The target is holo-[acyl-carrier-protein] synthase from Candidatus Desantisbacteria.

Target sequence: MIEGIGIDIVEVKKIRAALRKWGDGFLKKVFTGNEKKYCGSKRFPLLHFAGRFAAKEAIAKALKTGFWRKGLKWTDFEIINNGDGVAEVRVGERQKKRLRGRKVLVSISHCKDYAVANAIIFKK

Starting nanobody binder, numbered sequentially along the chain: QVQLVESGGGLVQAGGSLRLSCAASGFTFSDRRMAWYRQAPGKEREWVAAISNGGDSTKYADSVKGRFTISRDNAKNTVYLQMNSLKPEDTAVYYCYVNIYDEYWGQGTQVTVSA

This is the structural model for those sequences.
């Protein structure tokens, strides 16, 4: 049973601007260590960071909540690629009880200027 | 500030070897893929080799496979290009490269291979 859906689109230039302004501080707040290492290994790291940002925004929309005061931290969800290019979501300890019996599904796409992601919360 | 400083270029006879170094600063080196590019006179800059942030994956342009080896030392924040069996067509300015949120290039180091 689908319990939520979210979509988000992110301008790559906005992620670039955040990185130029806040540097590694921005990266540490939004991305896990594994996500930073994965994205930094890519030819175009900014696109992969933007995709993960969009995915986390899409997840928050699918949960009908927001980050920080609403109980979500950006790092509560880790986007993982398994070598086939398929994105998987690892749910952090802070959200495991809320999401018990549920799957978080995401799909991410990007081009030069934009990243888009959707998220589905599925109970079975 | 991101800085990339290449060294080790020079004049070498065909069949010879050179080792290029690139000292990096101003970013977390061990988190970033590094690459070498080169530009011959009158030609566009072309990719030569790349190495993953951990050093466990390397890739090469077809024109240099088997002759060039990219490596890195994360403790010294340095990436290397070992160039063996050099040919006159390898003559170029060699650039160290990293993509963080923008593209960053070193000043380049000249490699000249005489026939």

All structures and effects on binding here are a model's predictions, not measurements.

## Design 1: I100M and Y101V

In the binder's CDR3, I100 grazes target P45 and L46, while Y101 lies against target L19 and R20 and hydrogen-bonds through its backbone to target R16. Substituting both gives a predicted loss. The model cannot place the variant reliably, perhaps because valine covers less of the target helix than tyrosine. The starting sequence remains the current lead.

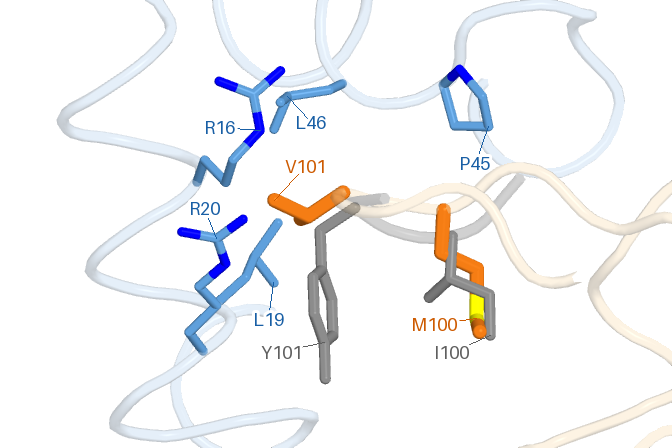
Y101V and I100M overlaid on the lead's pose near target R16, L19, R20, P45 and L46, with old side chains gray, new ones orange and target residues blue. Only one of the repeated predictions is pictured each time, with dashes for its possible hydrogen bonds; a bond that most other predictions lack is treated as absent in the text.

## Design 2: N99V and I100W

Binder N99, in CDR3, hydrogen-bonds to the backbone of target R43 and rests on target P45, which I100 only brushes. This design scores below the current lead. Its pose is uncertain, but valine cannot make a side-chain hydrogen bond, and tryptophan may be too bulky.

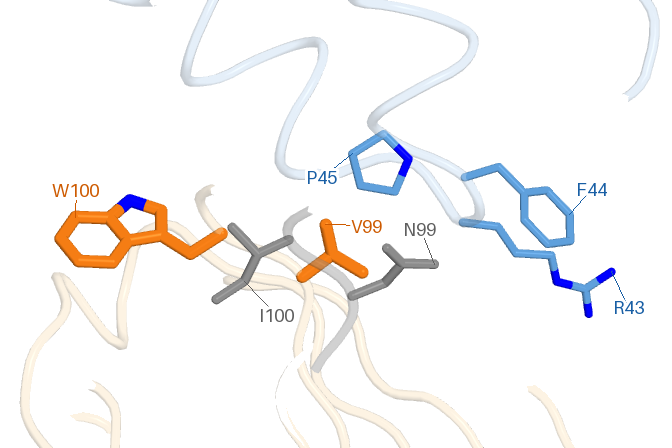
N99V and I100W beside target R43, F44 and P45.

## Design 3: D31N, R32Y and D102N

In CDR1, binder D31 skims target K36, K37, G40 and S41, and R32 rests on target G40. In CDR3, D102 forms salt bridges with target R16 and R20. The combination is predicted to be beneficial and becomes the current lead.

N31 remains peripheral, Y32 covers target P45 as well as G40, and N102 hydrogen-bonds to target R16. A flat ring plausibly suits this glycine and proline surface better than a positive side chain among the target's many basic residues, though no substitution is tested alone.

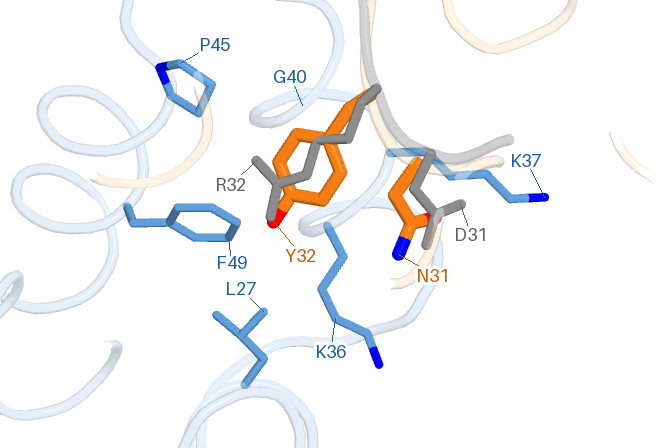
R32Y and D31N near target K36, K37, G40 and P45.

## Design 4: T28R, N99L and Y101K

Binder T28, in CDR1, lightly touches target D24. N99 bonds to the backbone of target R43, and Y101 lies against target R16, L19 and R20. The result is a large predicted loss, with no dependable pose. Leucine gives up a hydrogen bond, and lysine may be repelled by the target's arginines.

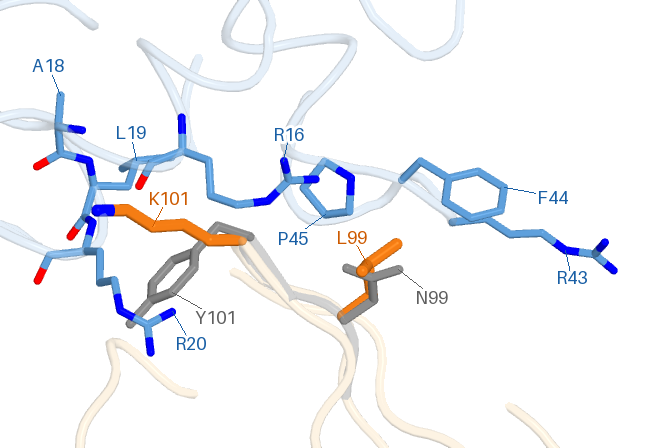
Y101K and N99L overlaid on the lead's pose near target R16, L19, R20, R43 and P45.

## Design 5: Y32H, I100T and N102S

Binder Y32 covers target G40 and P45, I100 grazes target P45 and L46, and N102 bonds to target R16. By the model, this design is less likely to bind than the current lead.

H32 keeps only target G40, T100 stays marginal, and S102 bonds to target R20 instead. Binder Y101 also loses its backbone bond to target R16. Reduced packing and a looser CDR3 could both contribute.

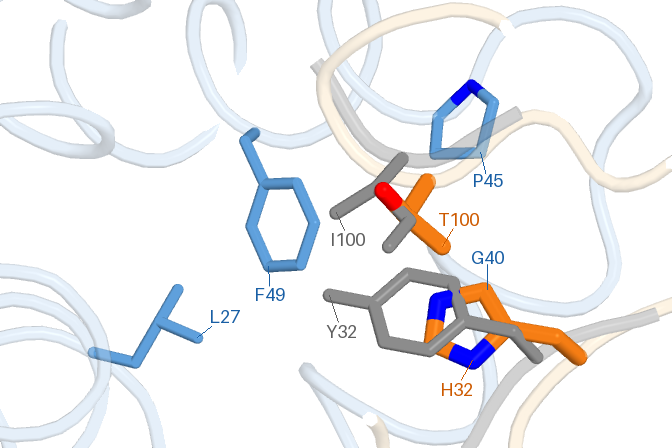
Y32H and I100T near target L27, G40, P45 and F49.

## Design 6: R33S, N53D and Y101K

Binder R33, in CDR1, shares a backbone hydrogen bond with target G40 and touches target S41, close to the like charge of target R43. N53, in CDR2, bonds to the backbone of target K37 and touches target S41, while Y101 covers target R16, L19 and R20.

The design scores far below the current lead and has no reliable pose. Aspartate lacks asparagine's hydrogen-bond donor, and lysine again brings positive charge toward arginines. Either could matter.

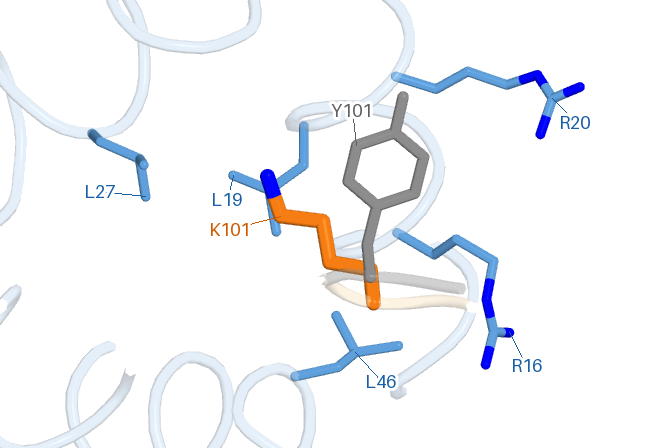
Y101K overlaid on the lead's pose near target R16, L19 and R20.

## Design 7: Y101R and N102Y

Binder Y101 and N102 both hydrogen-bond to target R16, with the tyrosine also lying along target L19 and R20. Replacing the pair is predicted to be very harmful. The model finds no convincing arrangement, and moving the ring one position along apparently does not compensate for an arginine facing arginines.

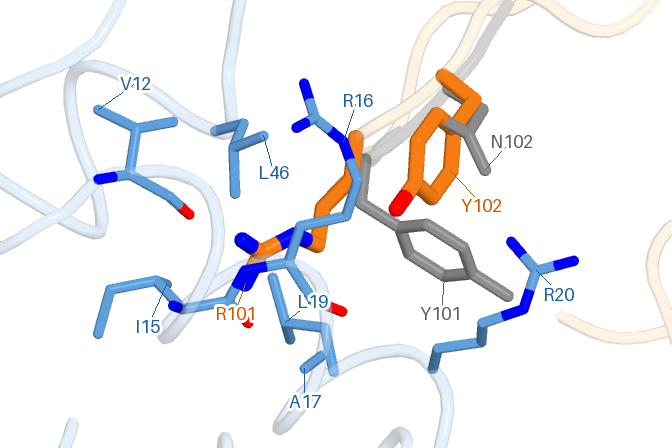
Y101R and N102Y overlaid on the lead's pose near target R16, L19 and R20.

## Design 8: R33F, N99Q and Y101E

Binder R33 contacts target G40 and S41, N99 bonds to target R43, and Y101 covers target R16, L19 and R20. A large predicted loss follows, and the pose is unresolved. Glutamate complements the arginines' charge but offers target L19 little nonpolar surface, and glutamine may be too long for N99's bond.

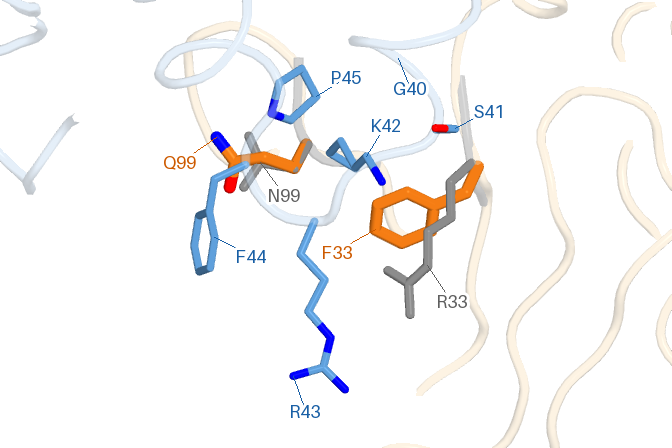
R33F and N99Q overlaid on the lead's pose near target G40, S41, R43 and P45.

## Design 9: Y32W and N102E

Binder Y32 rests on target G40 and P45, and N102 bonds to target R16. This design scores above the current lead and replaces it.

W32 keeps the tyrosine's contacts and reaches target L19, L27 and F49, while E102 forms a salt bridge with target R20. Broader hydrophobic packing and charge pairing are both plausible causes, and their shares cannot be separated.

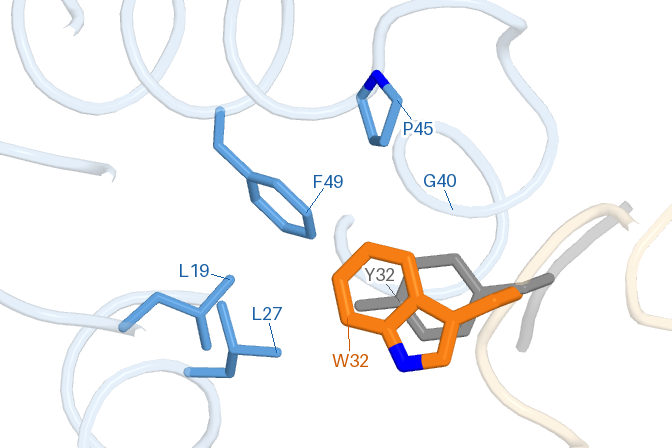
Y32W among target L19, L27, G40, P45 and F49.

## Design 10: W32Y, R33I and I100L

Binder W32 spans target L19, L27, G40, P45 and F49. R33 bonds to the backbone of target G40 and touches target S41 and R43, and I100 grazes target L19, P45 and L46. Together the substitutions give a predicted gain, making this the current lead.

Y32 retreats to target G40 and P45, I33 lies against target S41 and K42 without the G40 bond, and L100 stays marginal. Binder N31 now rests on target K37 and shares a backbone hydrogen bond with target S41. Binder T28 loses a bond to target D24, and Y101 no longer packs against target R16. Removing a positive charge near target R43 and reseating CDR1 may outweigh the lost contacts.

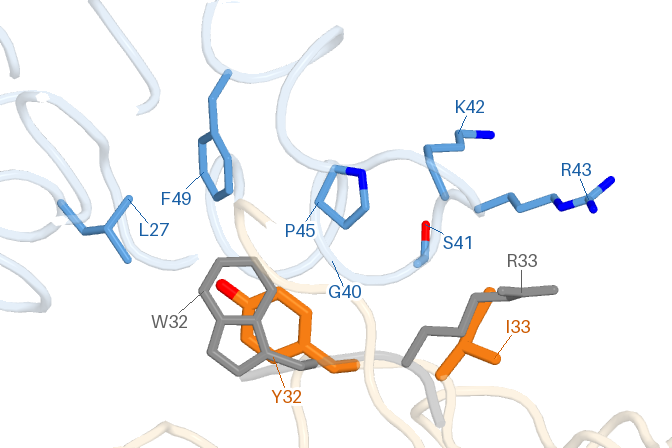
W32Y and R33I near target G40, S41, K42, R43 and P45.

## Design 11: N31H, Y32D and N99W

Binder N31 contacts target K37 and S41, Y32 covers target G40 and P45, and N99 bonds to target R43. The model rates this design much less likely to bind and cannot settle on a pose. Aspartate presumably suits the nonpolar patch poorly, and tryptophan may crowd the target loop.

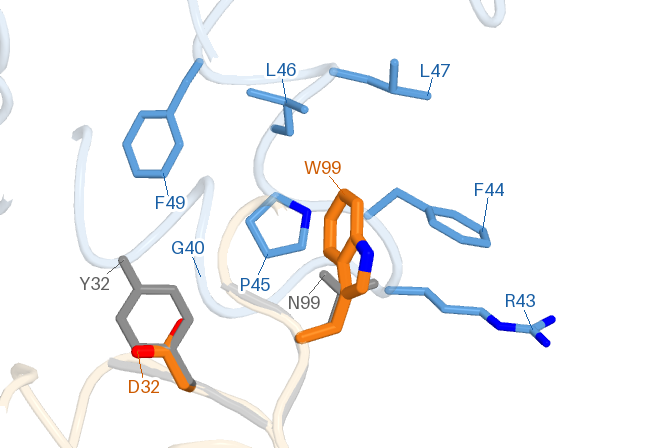
N99W and Y32D overlaid on the lead's pose near target G40, R43, F44 and P45.

## Design 12: N31G and I33M

Binder N31 rests on target K37 and bonds to the backbone of target S41, while I33 touches target S41 and K42. The pair is predicted to be strongly deleterious.

G31 only skims target K36, G40 and S41. M33 keeps target S41, loses K42 and regains the backbone bond to G40, and binder Y101 again packs against target R16. CDR1 thus returns toward its earlier arrangement, possibly because these more flexible residues hold the loop less firmly.

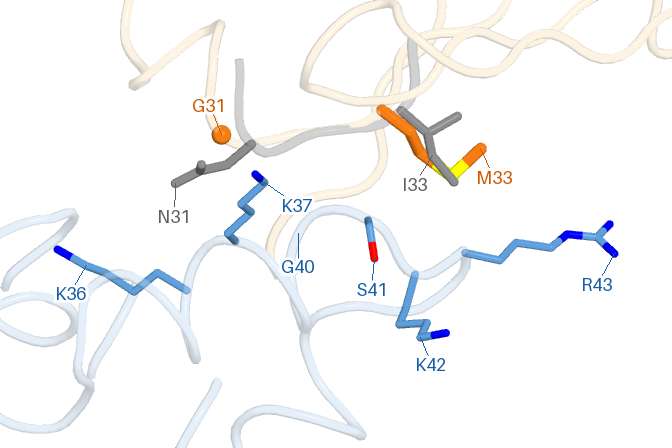
I33M and N31G near target K37, G40, S41 and K42.

## Design 13: N31E, N53H and Y101W

Binder N31 and N53 both contact target K37 and S41, and Y101 lies on target L19 and R20. This design falls far below the current lead in the model's scoring, with no trustworthy pose. An aromatic ring at 101 is not sufficient here, though replacing the asparagines could equally explain the result.

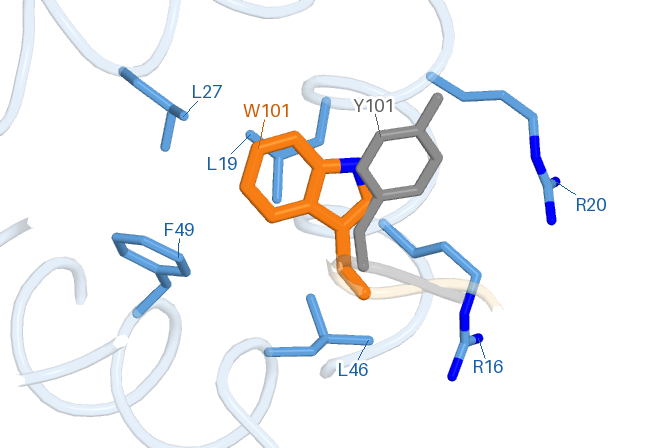
Y101W overlaid on the lead's pose near target R16, L19 and R20.

## Design 14: T28S, N53V and E102I

Binder T28 has no lasting target contact, N53 bonds to the backbone of target K37, and E102 pairs with target R20. The outcome is a large predicted loss.

S28 brushes target D24, V53 keeps only target S41, and I102 leans on target R16. Nonpolar contact probably cannot repay the lost hydrogen bond and salt bridge.

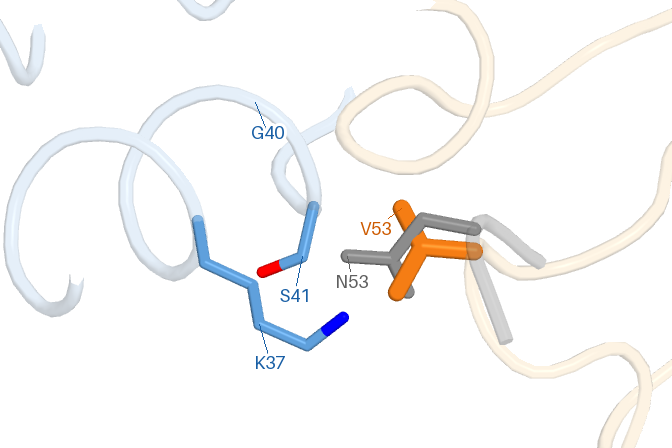
N53V beside target K37, G40 and S41.

## Design 15: T28N and Y32P

Binder T28 makes no consistent contact, whereas Y32 covers target G40 and P45. These substitutions are predicted to be very harmful, and the pose becomes uncertain. Proline is the likelier cause, since it removes the aromatic ring and constrains the CDR1 backbone.

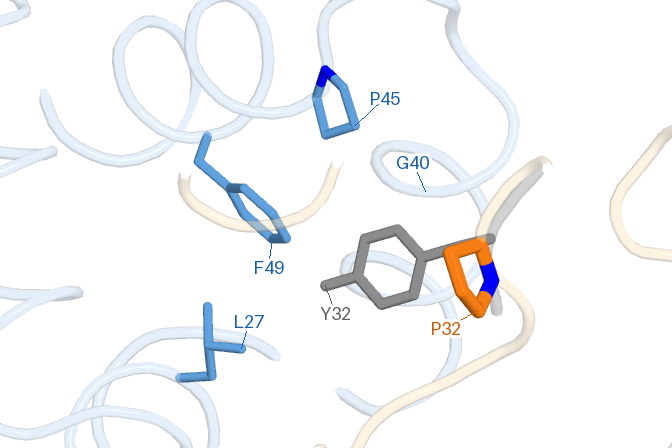
Y32P overlaid on the lead's pose near target G40 and P45.

## Design 16: Y32M and N53E

Binder Y32 sits on target G40 and P45, and N53 bonds to the backbone of target K37. By the model, the variant is far less likely to bind. No pose is reliable, but methionine lacks a flat face, and glutamate cannot donate a hydrogen bond to a backbone carbonyl.

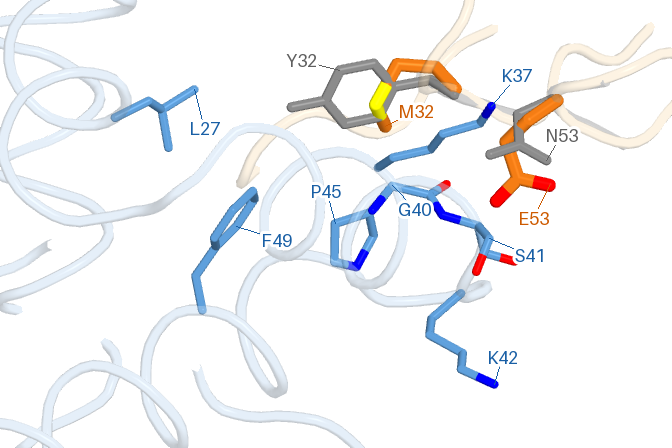
Y32M and N53E overlaid on the lead's pose near target K37, G40, S41 and P45.

## Design 17: Y32W, L100F and E102R

Binder Y32 covers target G40 and P45, L100 grazes target P45 and L46, and E102 pairs with target R20. The design scores far below the current lead and cannot be placed with confidence. Because W32 is tolerated in design 9, suspicion falls more on the charge reversal facing target R20, or on crowding by F100.

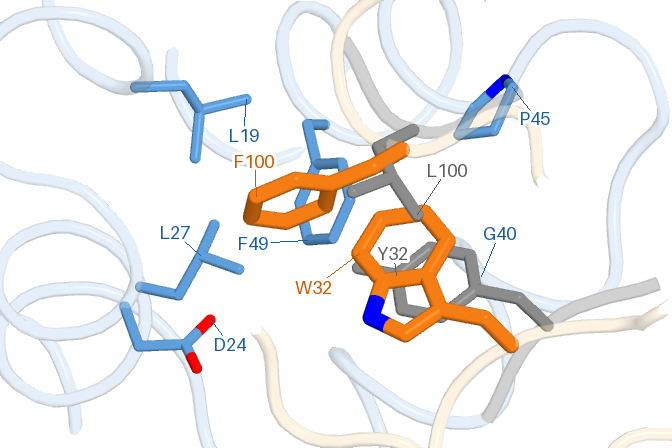
Y32W and L100F overlaid on the lead's pose near target L19, L27, G40, P45 and F49.

## Design 18: N99D, L100I and Y101E

Binder N99 bonds to target R43, L100 brushes target P45 and L46, and Y101 lies on target L19 and R20. The set is predicted to be strongly deleterious and yields no clear pose. Isoleucine occupies position 100 in earlier leads, so the acidic substitutions are likelier causes. Opposite charge alone does not seem to satisfy this basic surface.

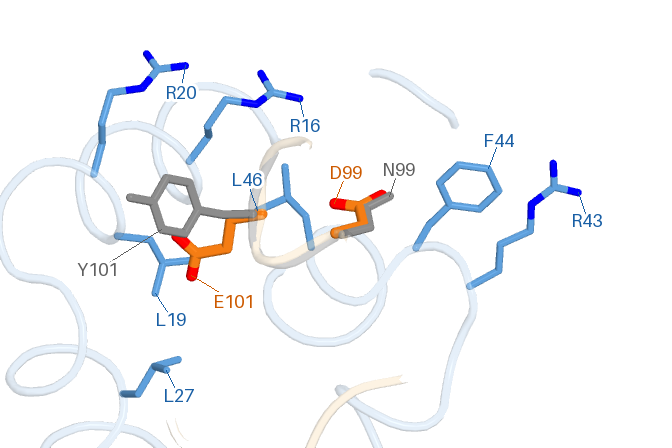
N99D and Y101E overlaid on the lead's pose near target R16, L19, R20 and R43.

## Design 19: Y32K, N53H and Y101R

Binder Y32 covers target G40 and P45, N53 bonds to target K37, and Y101 rests on target L19 and R20. The model predicts a large loss and offers no dependable pose. Trading both tyrosines for positive side chains probably sacrifices packing while adding repulsion.

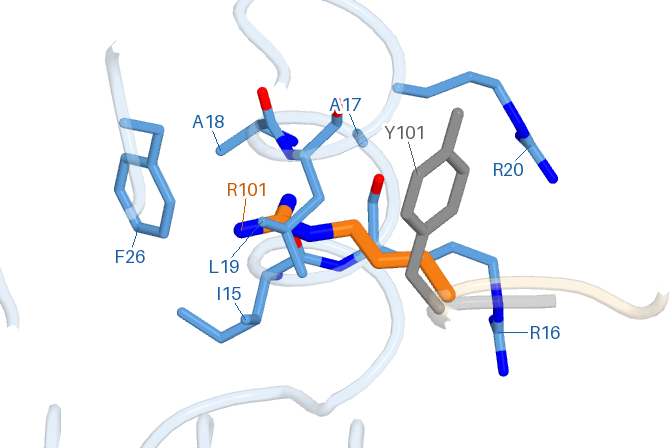
Y101R overlaid on the lead's pose near target R16, L19 and R20.

## What the predictions favor

Design 10 is the best overall. It carries D31N, R32Y, R33I, I100L and D102E, scores far above the starting nanobody, and has a confidently predicted interface.

Final sequence: QVQLVESGGGLVQAGGSLRLSCAASGFTFSNYIMAWYRQAPGKEREWVAAISNGGDSTKYADSVKGRFTISRDNAKNTVYLQMNSLKPEDTAVYYCYVNLYEEYWGQGTQVTVSA

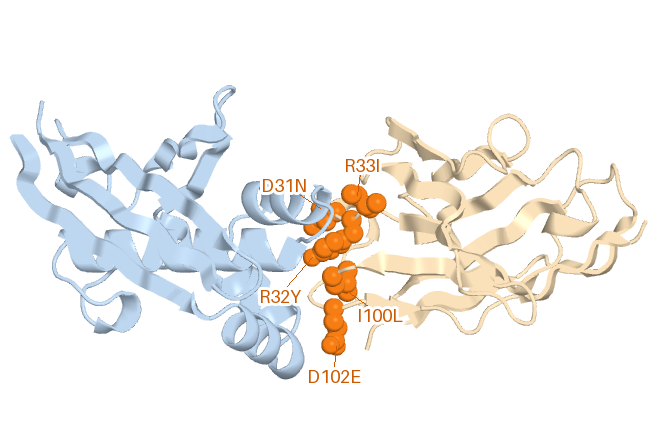
The final complex, with the target pale blue, the binder pale orange and side chains that differ from the start as orange spheres.

In CDR1, the predictions favor asparagine at 31 against target K37 and S41, tyrosine or tryptophan at 32 over target G40 and P45, and isoleucine at 33 beside target S41 and K42. They favor keeping binder N53 and N99, which hydrogen-bond to the target backbone at K37 and R43, and Y101, which lies on target L19 and R20. Every design replacing one of these three scores lower, although each carries other substitutions too.

At binder position 102, the best designs have a glutamate paired with target R20. Position 100 is peripheral, and the leads carry leucine or isoleucine there. The predictions argue against added positive charge, against acids in place of the tyrosines or the asparagines at 53 and 99, and against glycine at 31 or proline at 32.